# Reading a nanobody interface with a DUF3783 protein, swap by swap

We start with a 126-residue nanobody set against a DUF3783 domain-containing protein from Bacillota. Every structure here is a prediction, and every statement about binding is drawn from those predictions, with no measurement behind it.

Here is the target: MNAKLIIYRKEKIQNYESLKQLCLLMNIEIILLNEQMTQNKVKDILNKKIKKTKKNNLEAAVVVFSNVASLQMDQILSKLKNNSTLCLKAVVTATNYNWTFEKLVLHLLEEYQKNK

And here is the starting nanobody: QVQLQESGGGLVQAGGSLRLSCAASGSTSSINAMGWYRQAPGKEREFVAGILRSGSTNYADSVKGRFTISRDNAKNTVYLQMNSLKPEDTAVYYCAVSNQNVGPDILQYRGLYDYWGQGTQVTVSS

A model of the two together, with the target as the first chain:
Amino acid sequence: MNAKLIIYRKEKIQNYESLKQLCLLMNIEIILLNEQMTQNKVKDILNKKIKKTKKNNLEAAVVVFSNVASLQMDQILSKLKNNSTLCLKAVVTATNYNWTFEKLVLHLLEEYQKNK
Amino acid sequence: QVQLQESGGGLVQAGGSLRLSCAASGSTSSINAMGWYRQAPGKEREFVAGILRSGSTNYADSVKGRFTISRDNAKNTVYLQMNSLKPEDTAVYYCAVSNQNVGPDILQYRGLYDYWGQGTQVTVSS
Repeated sequence: MNAKLIIYRKEKIQNYESLKQLCLLMNIEIILLNEQMTQNKVKDILNKKIKKTKKNNLEAAVVVFSNVASLQMDQILSKLKNNSTLCLKAVVTATNYNWTFEKLVLHLLEEYQKNK
Repeated sequence: QVQLQESGGGLVQAGGSLRLSCAASGSTSSINAMGWYRQAPGKEREFVAGILRSGSTNYADSVKGRFTISRDNAKNTVYLQMNSLKPEDTAVYYCAVSNQNVGPDILQYRGLYDYWGQGTQVTVSS
């Protein structure tokens, strides 16, 4: 499986262009999602089987890492620090692979909101 | 800027316990991830355990069941309870923190952490 990033709301990521260049250099594919794709399963997004779904505008930028090597993760996480807007980050796991992207994001938001 | 101060290290016999503490000071209001790393002589620094402000945790396989990470959000302090210590746990233990909003499976990645302590020595004698 090739390394991939699923990115929702790239316009909310300050360093997106620098991140894009880094991913190109490292042969990491970026899969961009919009608000009409959030109810696709993570596994289907990773396999490029994306359907247009009910519009749902989630209130955060999101970066989800799939099969990214540890050293690559370190470099990418360093690029994403100090974002001025909320940017949620997760790794694809055996558990969330079968979730919809929306469920994954809501899980991350629940985690974030517990700290308020 | 965030400053980190570890404490609680020392010499202990195999099978013993130690509790490490790390207090964060400075611009601490946005700290989300807190973690512990360790470095034995001649080895690379490795992840031990991490915890989010929510209380969600992640542990290295080598310490699961023996070590417990916890935090006091009001004091901006993270703790590592180390039980059933083994000689291979001998290392300098470093505290680290990040402002990034991540799921617990990201806690193991060194590039997540922006601020690091100076370390505290843990020595486990056989």

We number each chain sequentially, without an antibody numbering scheme. The binder's CDR3 lies along the target's strand around K89 and reaches across to the helix bearing M73, D74 and L77. CDR2, with a touch from CDR1, meets the target's far end, around E111 and N115. Each mutant is compared with the template, meaning the best design so far.

## 1. D105E

Grafting D105E onto the template improves its predicted grip on the target. In CDR3, D105 touches the target's T93, whereas glutamate touches both T93 and V91. The charge is the same, so the extra reach probably accounts for the gain. We carry E105 forward.

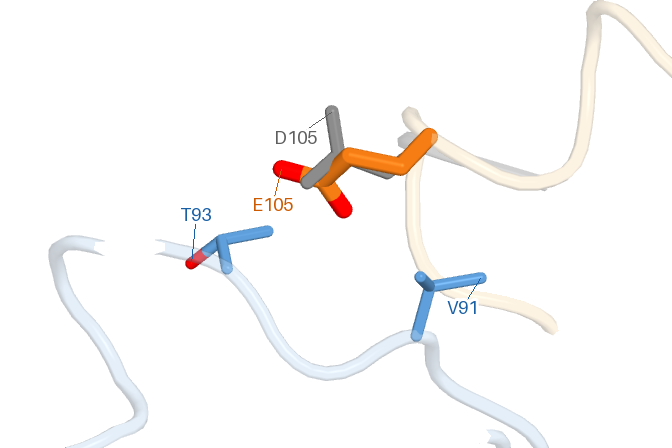
D105E beside target V91 and T93, with the old side chain gray, the new one orange and target residues blue. Each close-up shows one of several predicted models, with close polar atoms joined by dashes; the text follows the consensus of the predictions, so the two can differ.

## 2. S54N

Due to S54N, the modelled interaction is undermined. This CDR2 serine hydrogen-bonds to target E111, touches K114 and bonds to N115 through its backbone. Asparagine merely rests against E111, and the binder's S56 loses its E111 bond too. The larger side chain may push the loop out of place, and we keep serine.

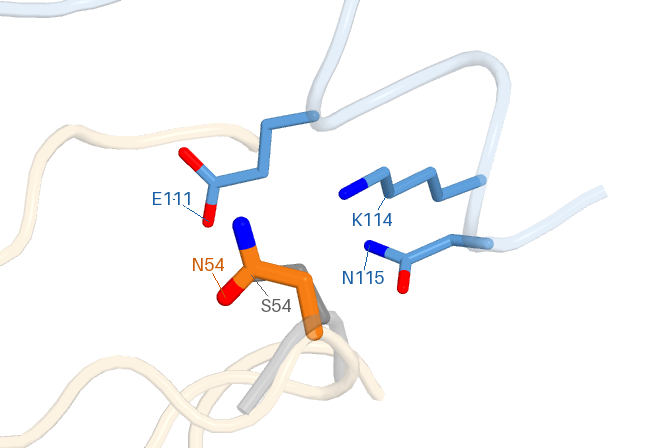
S54N with target E111, K114 and N115.

## 3. G111Y

With G111Y in place, the binder is predicted to underperform the template. In CDR3, G111 makes a backbone bond to target D74. Tyrosine keeps it, adds one to K81 and leans on D74 and S78. Other contacts form too, but the binder's Q100 lets go of L77 and K81, and S54 of K114. The ring's bulk may shift the binder at a net cost, so glycine stays.

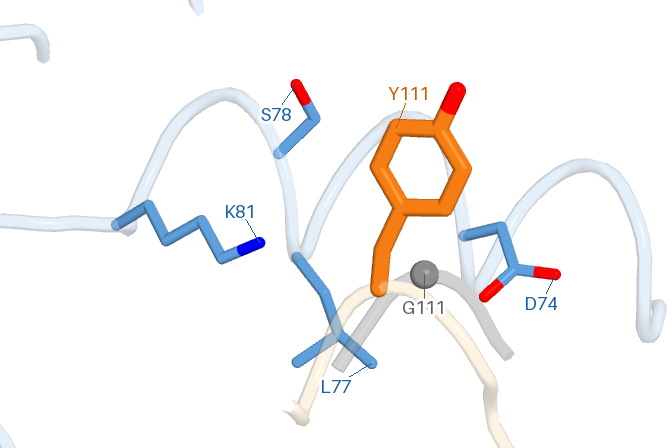
G111Y with target D74, L77, S78 and K81.

## 4. Q100V+R110Y

We evaluate Q100V+R110Y for its effect on binding, and the computed call is strongly unfavorable. In the template's CDR3, Q100 hydrogen-bonds to target K89 and the L77 backbone, while R110 bonds to D74 through its own backbone. The mutant has no reliable placement, so we cannot read new contacts. Valine cannot make glutamine's side-chain bonds, but either swap could be responsible. We drop both.

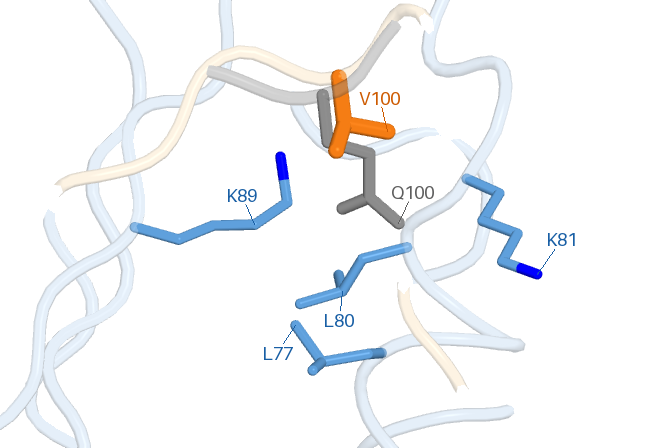
Q100V with target L77, L80, K81 and K89.

## 5. I106W

Grafting I106W onto the template greatly loosens its predicted hold. I106, in CDR3, nestles among target F65, L77, K89, A90 and V91. Tryptophan keeps these neighbors and adds M73, yet over in CDR2, S54 and S56 lose their bonds to E111, despite new bonds elsewhere to N115 and K81. The ring is probably too big for this largely hydrophobic patch and tilts the binder. We leave it behind.

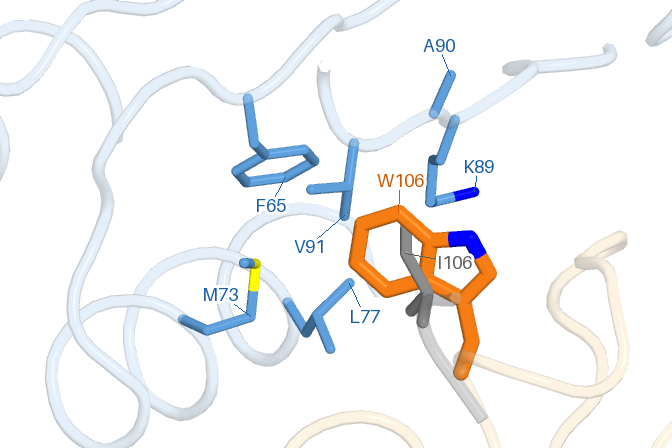
I106W among target F65, M73, L77, K89, A90 and V91.

## 6. I106R+Y109R

Due to I106R+Y109R, the predicted interaction is severely weakened. I106 covers the patch we just saw, and Y109, also in CDR3, lies against target S70, M73 and L77. The arginine mutant cannot be positioned with confidence. Burying positive charge on a mostly nonpolar surface is plausibly costly, though we cannot divide the blame. The template stands.

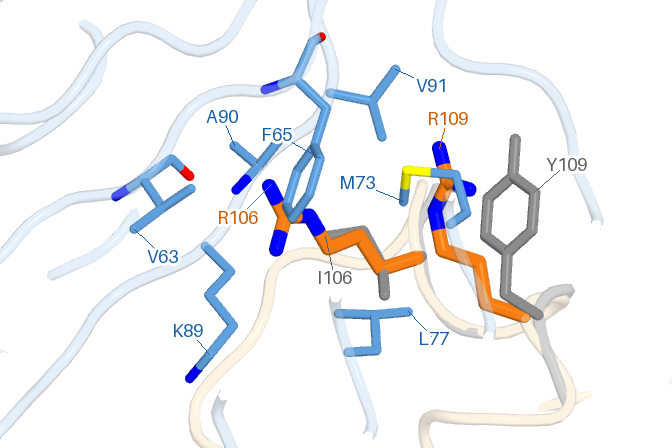
I106R+Y109R laid onto the template's pose, with target V63, F65, M73, L77, K89, A90 and V91.

## 7. Q100E+I106V

With Q100E+I106V in place, the binder is expected to outbind the template. Glutamate turns Q100's hydrogen bond with target K89 into a salt bridge, and trades the L77 backbone bond for one to the N82 backbone. Valine makes a smaller footprint than isoleucine, touching just L77 and A90. The binder's G111 and Y113 also gain backbone bonds to K81. An acid suits these lysines, and less bulk may let the loop settle, but neither swap can claim the credit alone. Both join the template.

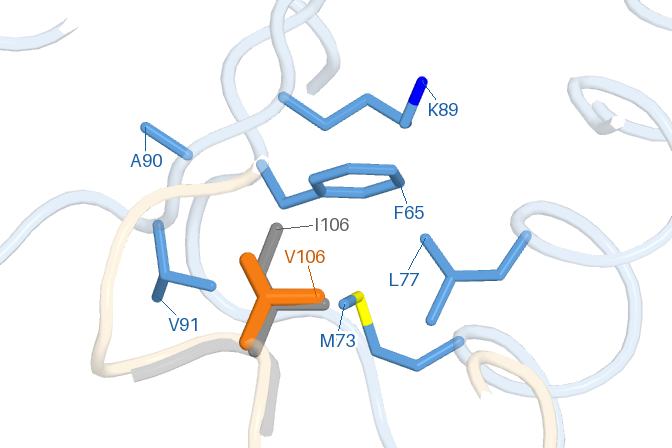
I106V with target F65, M73, L77, K89, A90 and V91.

## 8. N101M

For N101M, the computed verdict on binding is neutral. In CDR3, N101 touches target L86 and Y112 and pairs backbone to backbone with K89. Methionine preserves all this and adds L88, while the binder's E100 loses its close packing against K89. Gain and loss may cancel, and we stay with asparagine.

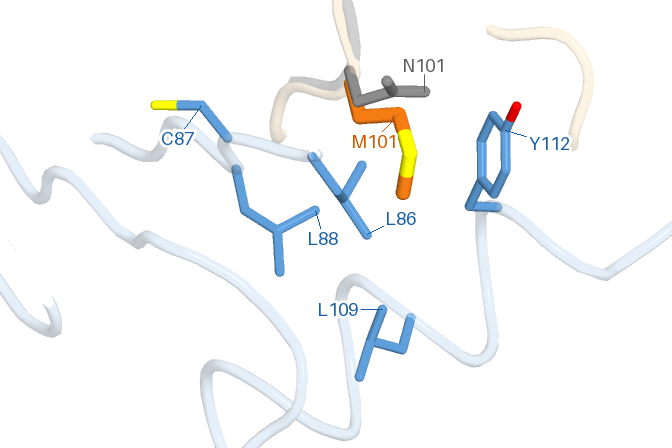
N101M with target L86, C87, L88, L109 and Y112.

## 9. N101A

Grafting N101A onto the template tightens its predicted grip. Alanine keeps the K89 backbone pairing and the Y112 contact, exchanging target L86 for L88. The binder's N32 now reaches Y112, and R53 gains a backbone bond to N115 and contact with K116. Methionine also touches L88 without a benefit, so small size may be what helps, letting the other loops draw closer. We adopt A101.

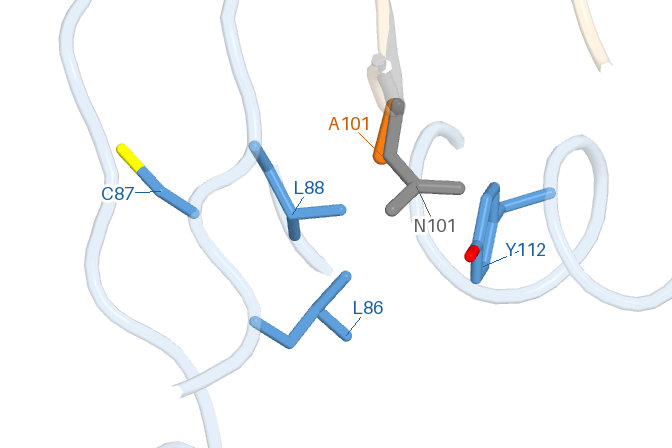
N101A with target L86, C87, L88 and Y112.

## 10. G111P

Due to G111P, the modelled binding is essentially undisturbed. Proline has no amide hydrogen, and it replaces glycine's bond to target D74 with simple contact while keeping the K81 bond. The binder's R110 and Y113 lose backbone bonds and V106 leaves A90, while R53 gains a bond to the Y112 backbone. The contacts do not explain the tie. We retain glycine.

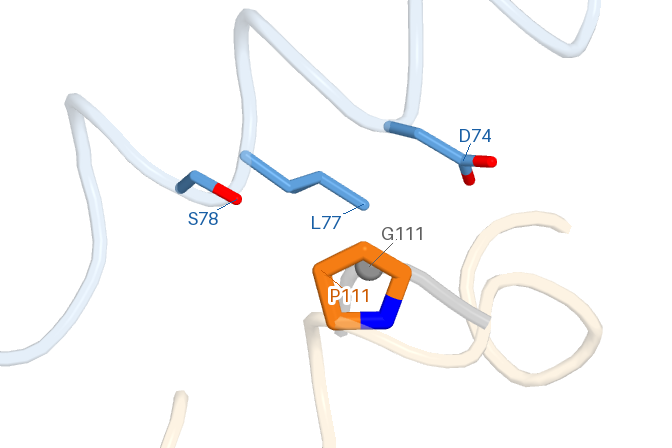
G111P with target D74, L77 and S78.

## 11. S56V

With S56V in place, the binder is predicted to match the template. In CDR2, serine's hydrogen bond to target E111 gives way to valine's nonpolar contact, and the binder's D114 loses its packing against K81. That hydroxyl seems dispensable, perhaps because S54 still holds E111. With nothing gained, serine remains.

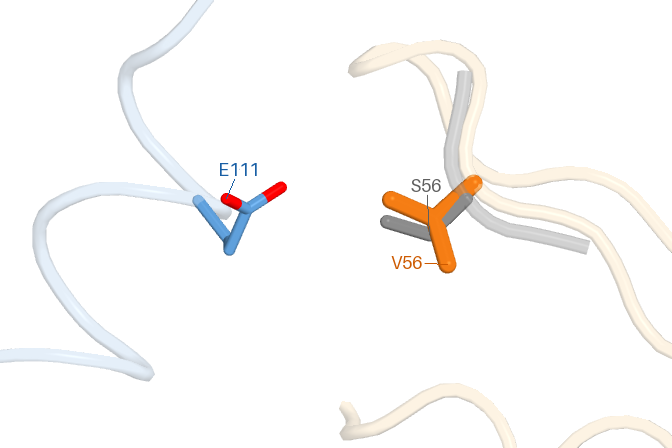
S56V beside target E111.

## 12. R110G

We evaluate R110G, and the predicted effect on binding is neutral. Arginine and glycine make the same backbone bond to target D74, which suggests that the long, charged side chain adds little. The template is unchanged.

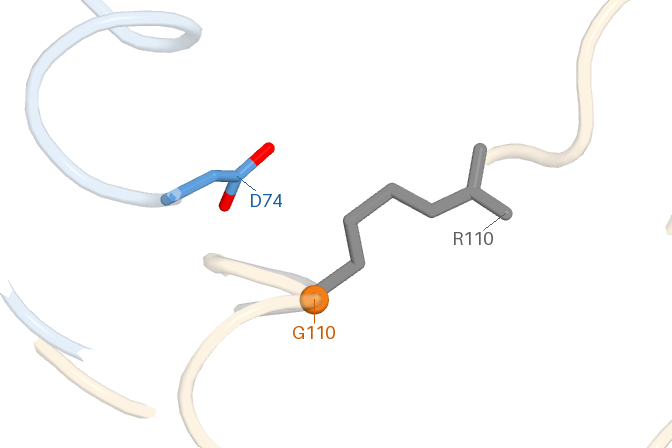
R110G beside target D74.

## 13. R53L

Grafting R53L onto the template leaves its computed grip about the same. At this CDR2 position, leucine repeats arginine's backbone bond to target N115 and its contacts with N115 and K116. The positive charge appears unnecessary, but removing it brings no benefit, so we keep R53.

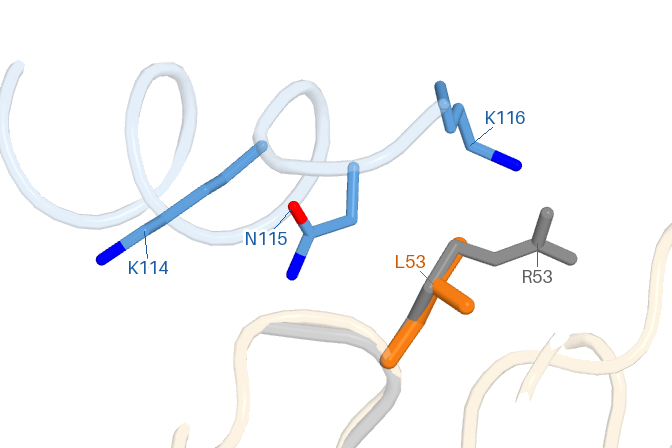
R53L with target K114, N115 and K116.

## 14. E100I

Due to E100I, the predicted interaction is badly undermined. Isoleucine still touches target K81 and K89, but the K89 salt bridge and the N82 backbone bond vanish. This single swap suggests that filling the space is not enough: the lysines need a polar partner. Glutamate stays.

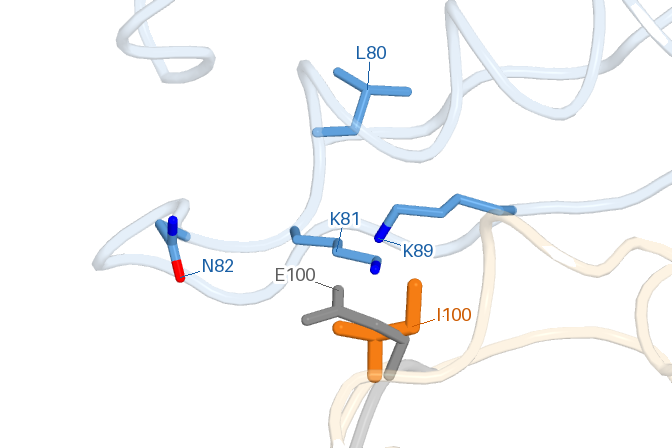
E100I with target L80, K81, N82 and K89.

## 15. S54G

With S54G in place, the binder appears, by prediction, to equal the template. Serine's side-chain bond to target E111 and its K114 contact go, but the backbones of G54 and G55 now bond to E111. Given asparagine's result, a small residue that lets the loop bond to E111 seems to be what counts. We keep serine.

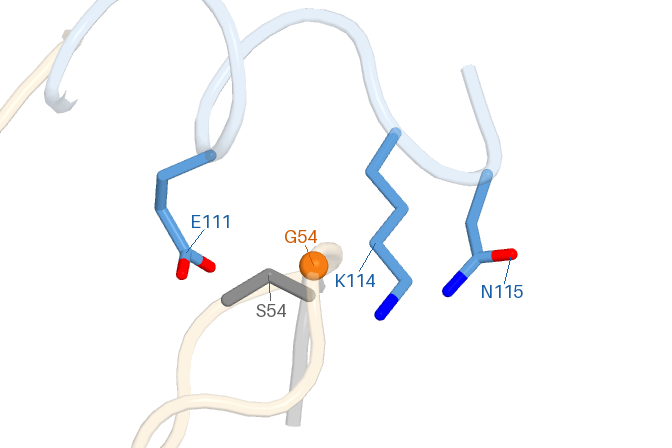
S54G with target E111, K114 and N115.

## What this target wants

The best design carries Q100E+N101A+D105E+I106V. It is predicted to bind far better than the start, and its modelled interface is a confident one.

Here is its sequence: QVQLQESGGGLVQAGGSLRLSCAASGSTSSINAMGWYRQAPGKEREFVAGILRSGSTNYADSVKGRFTISRDNAKNTVYLQMNSLKPEDTAVYYCAVSNEAVGPEVLQYRGLYDYWGQGTQVTVSS

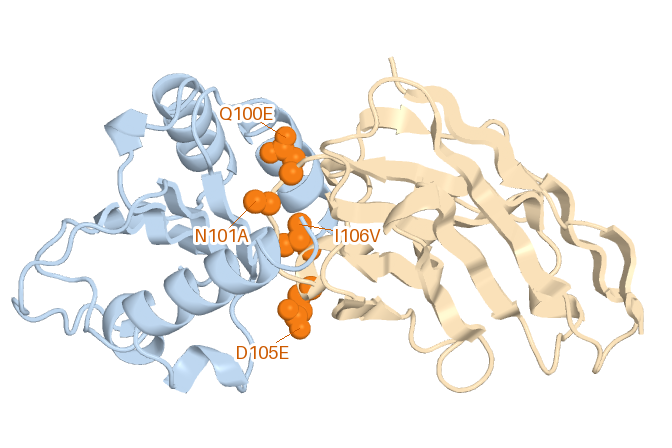
The final complex, with the target pale blue, the binder pale orange and side chains that differ from the start as orange spheres.

The predictions favor an interface carried by CDR3, with the backbones of binder positions 101 and 103 paired to target K89. They favor a polar residue at 100, with glutamate bridging to K89 in the best design, a small alanine at 101, and glutamate's reach at 105. Position 106 suits a modest hydrophobic side chain against target L77 and A90. Y109 covers M73 and L77, and D114 pairs with K81, though neither is tested alone. In CDR2, they favor a small residue at 54 facing target E111, while binder positions 53, 56 and 110 tolerate quite different side chains.

They argue against a hydrophobic residue at 100, asparagine at 54, large aromatics at 106 or 111, and arginines together at 106 and 109. An added local contact is no guarantee of better predicted binding, so always check what a swap costs elsewhere in the interface.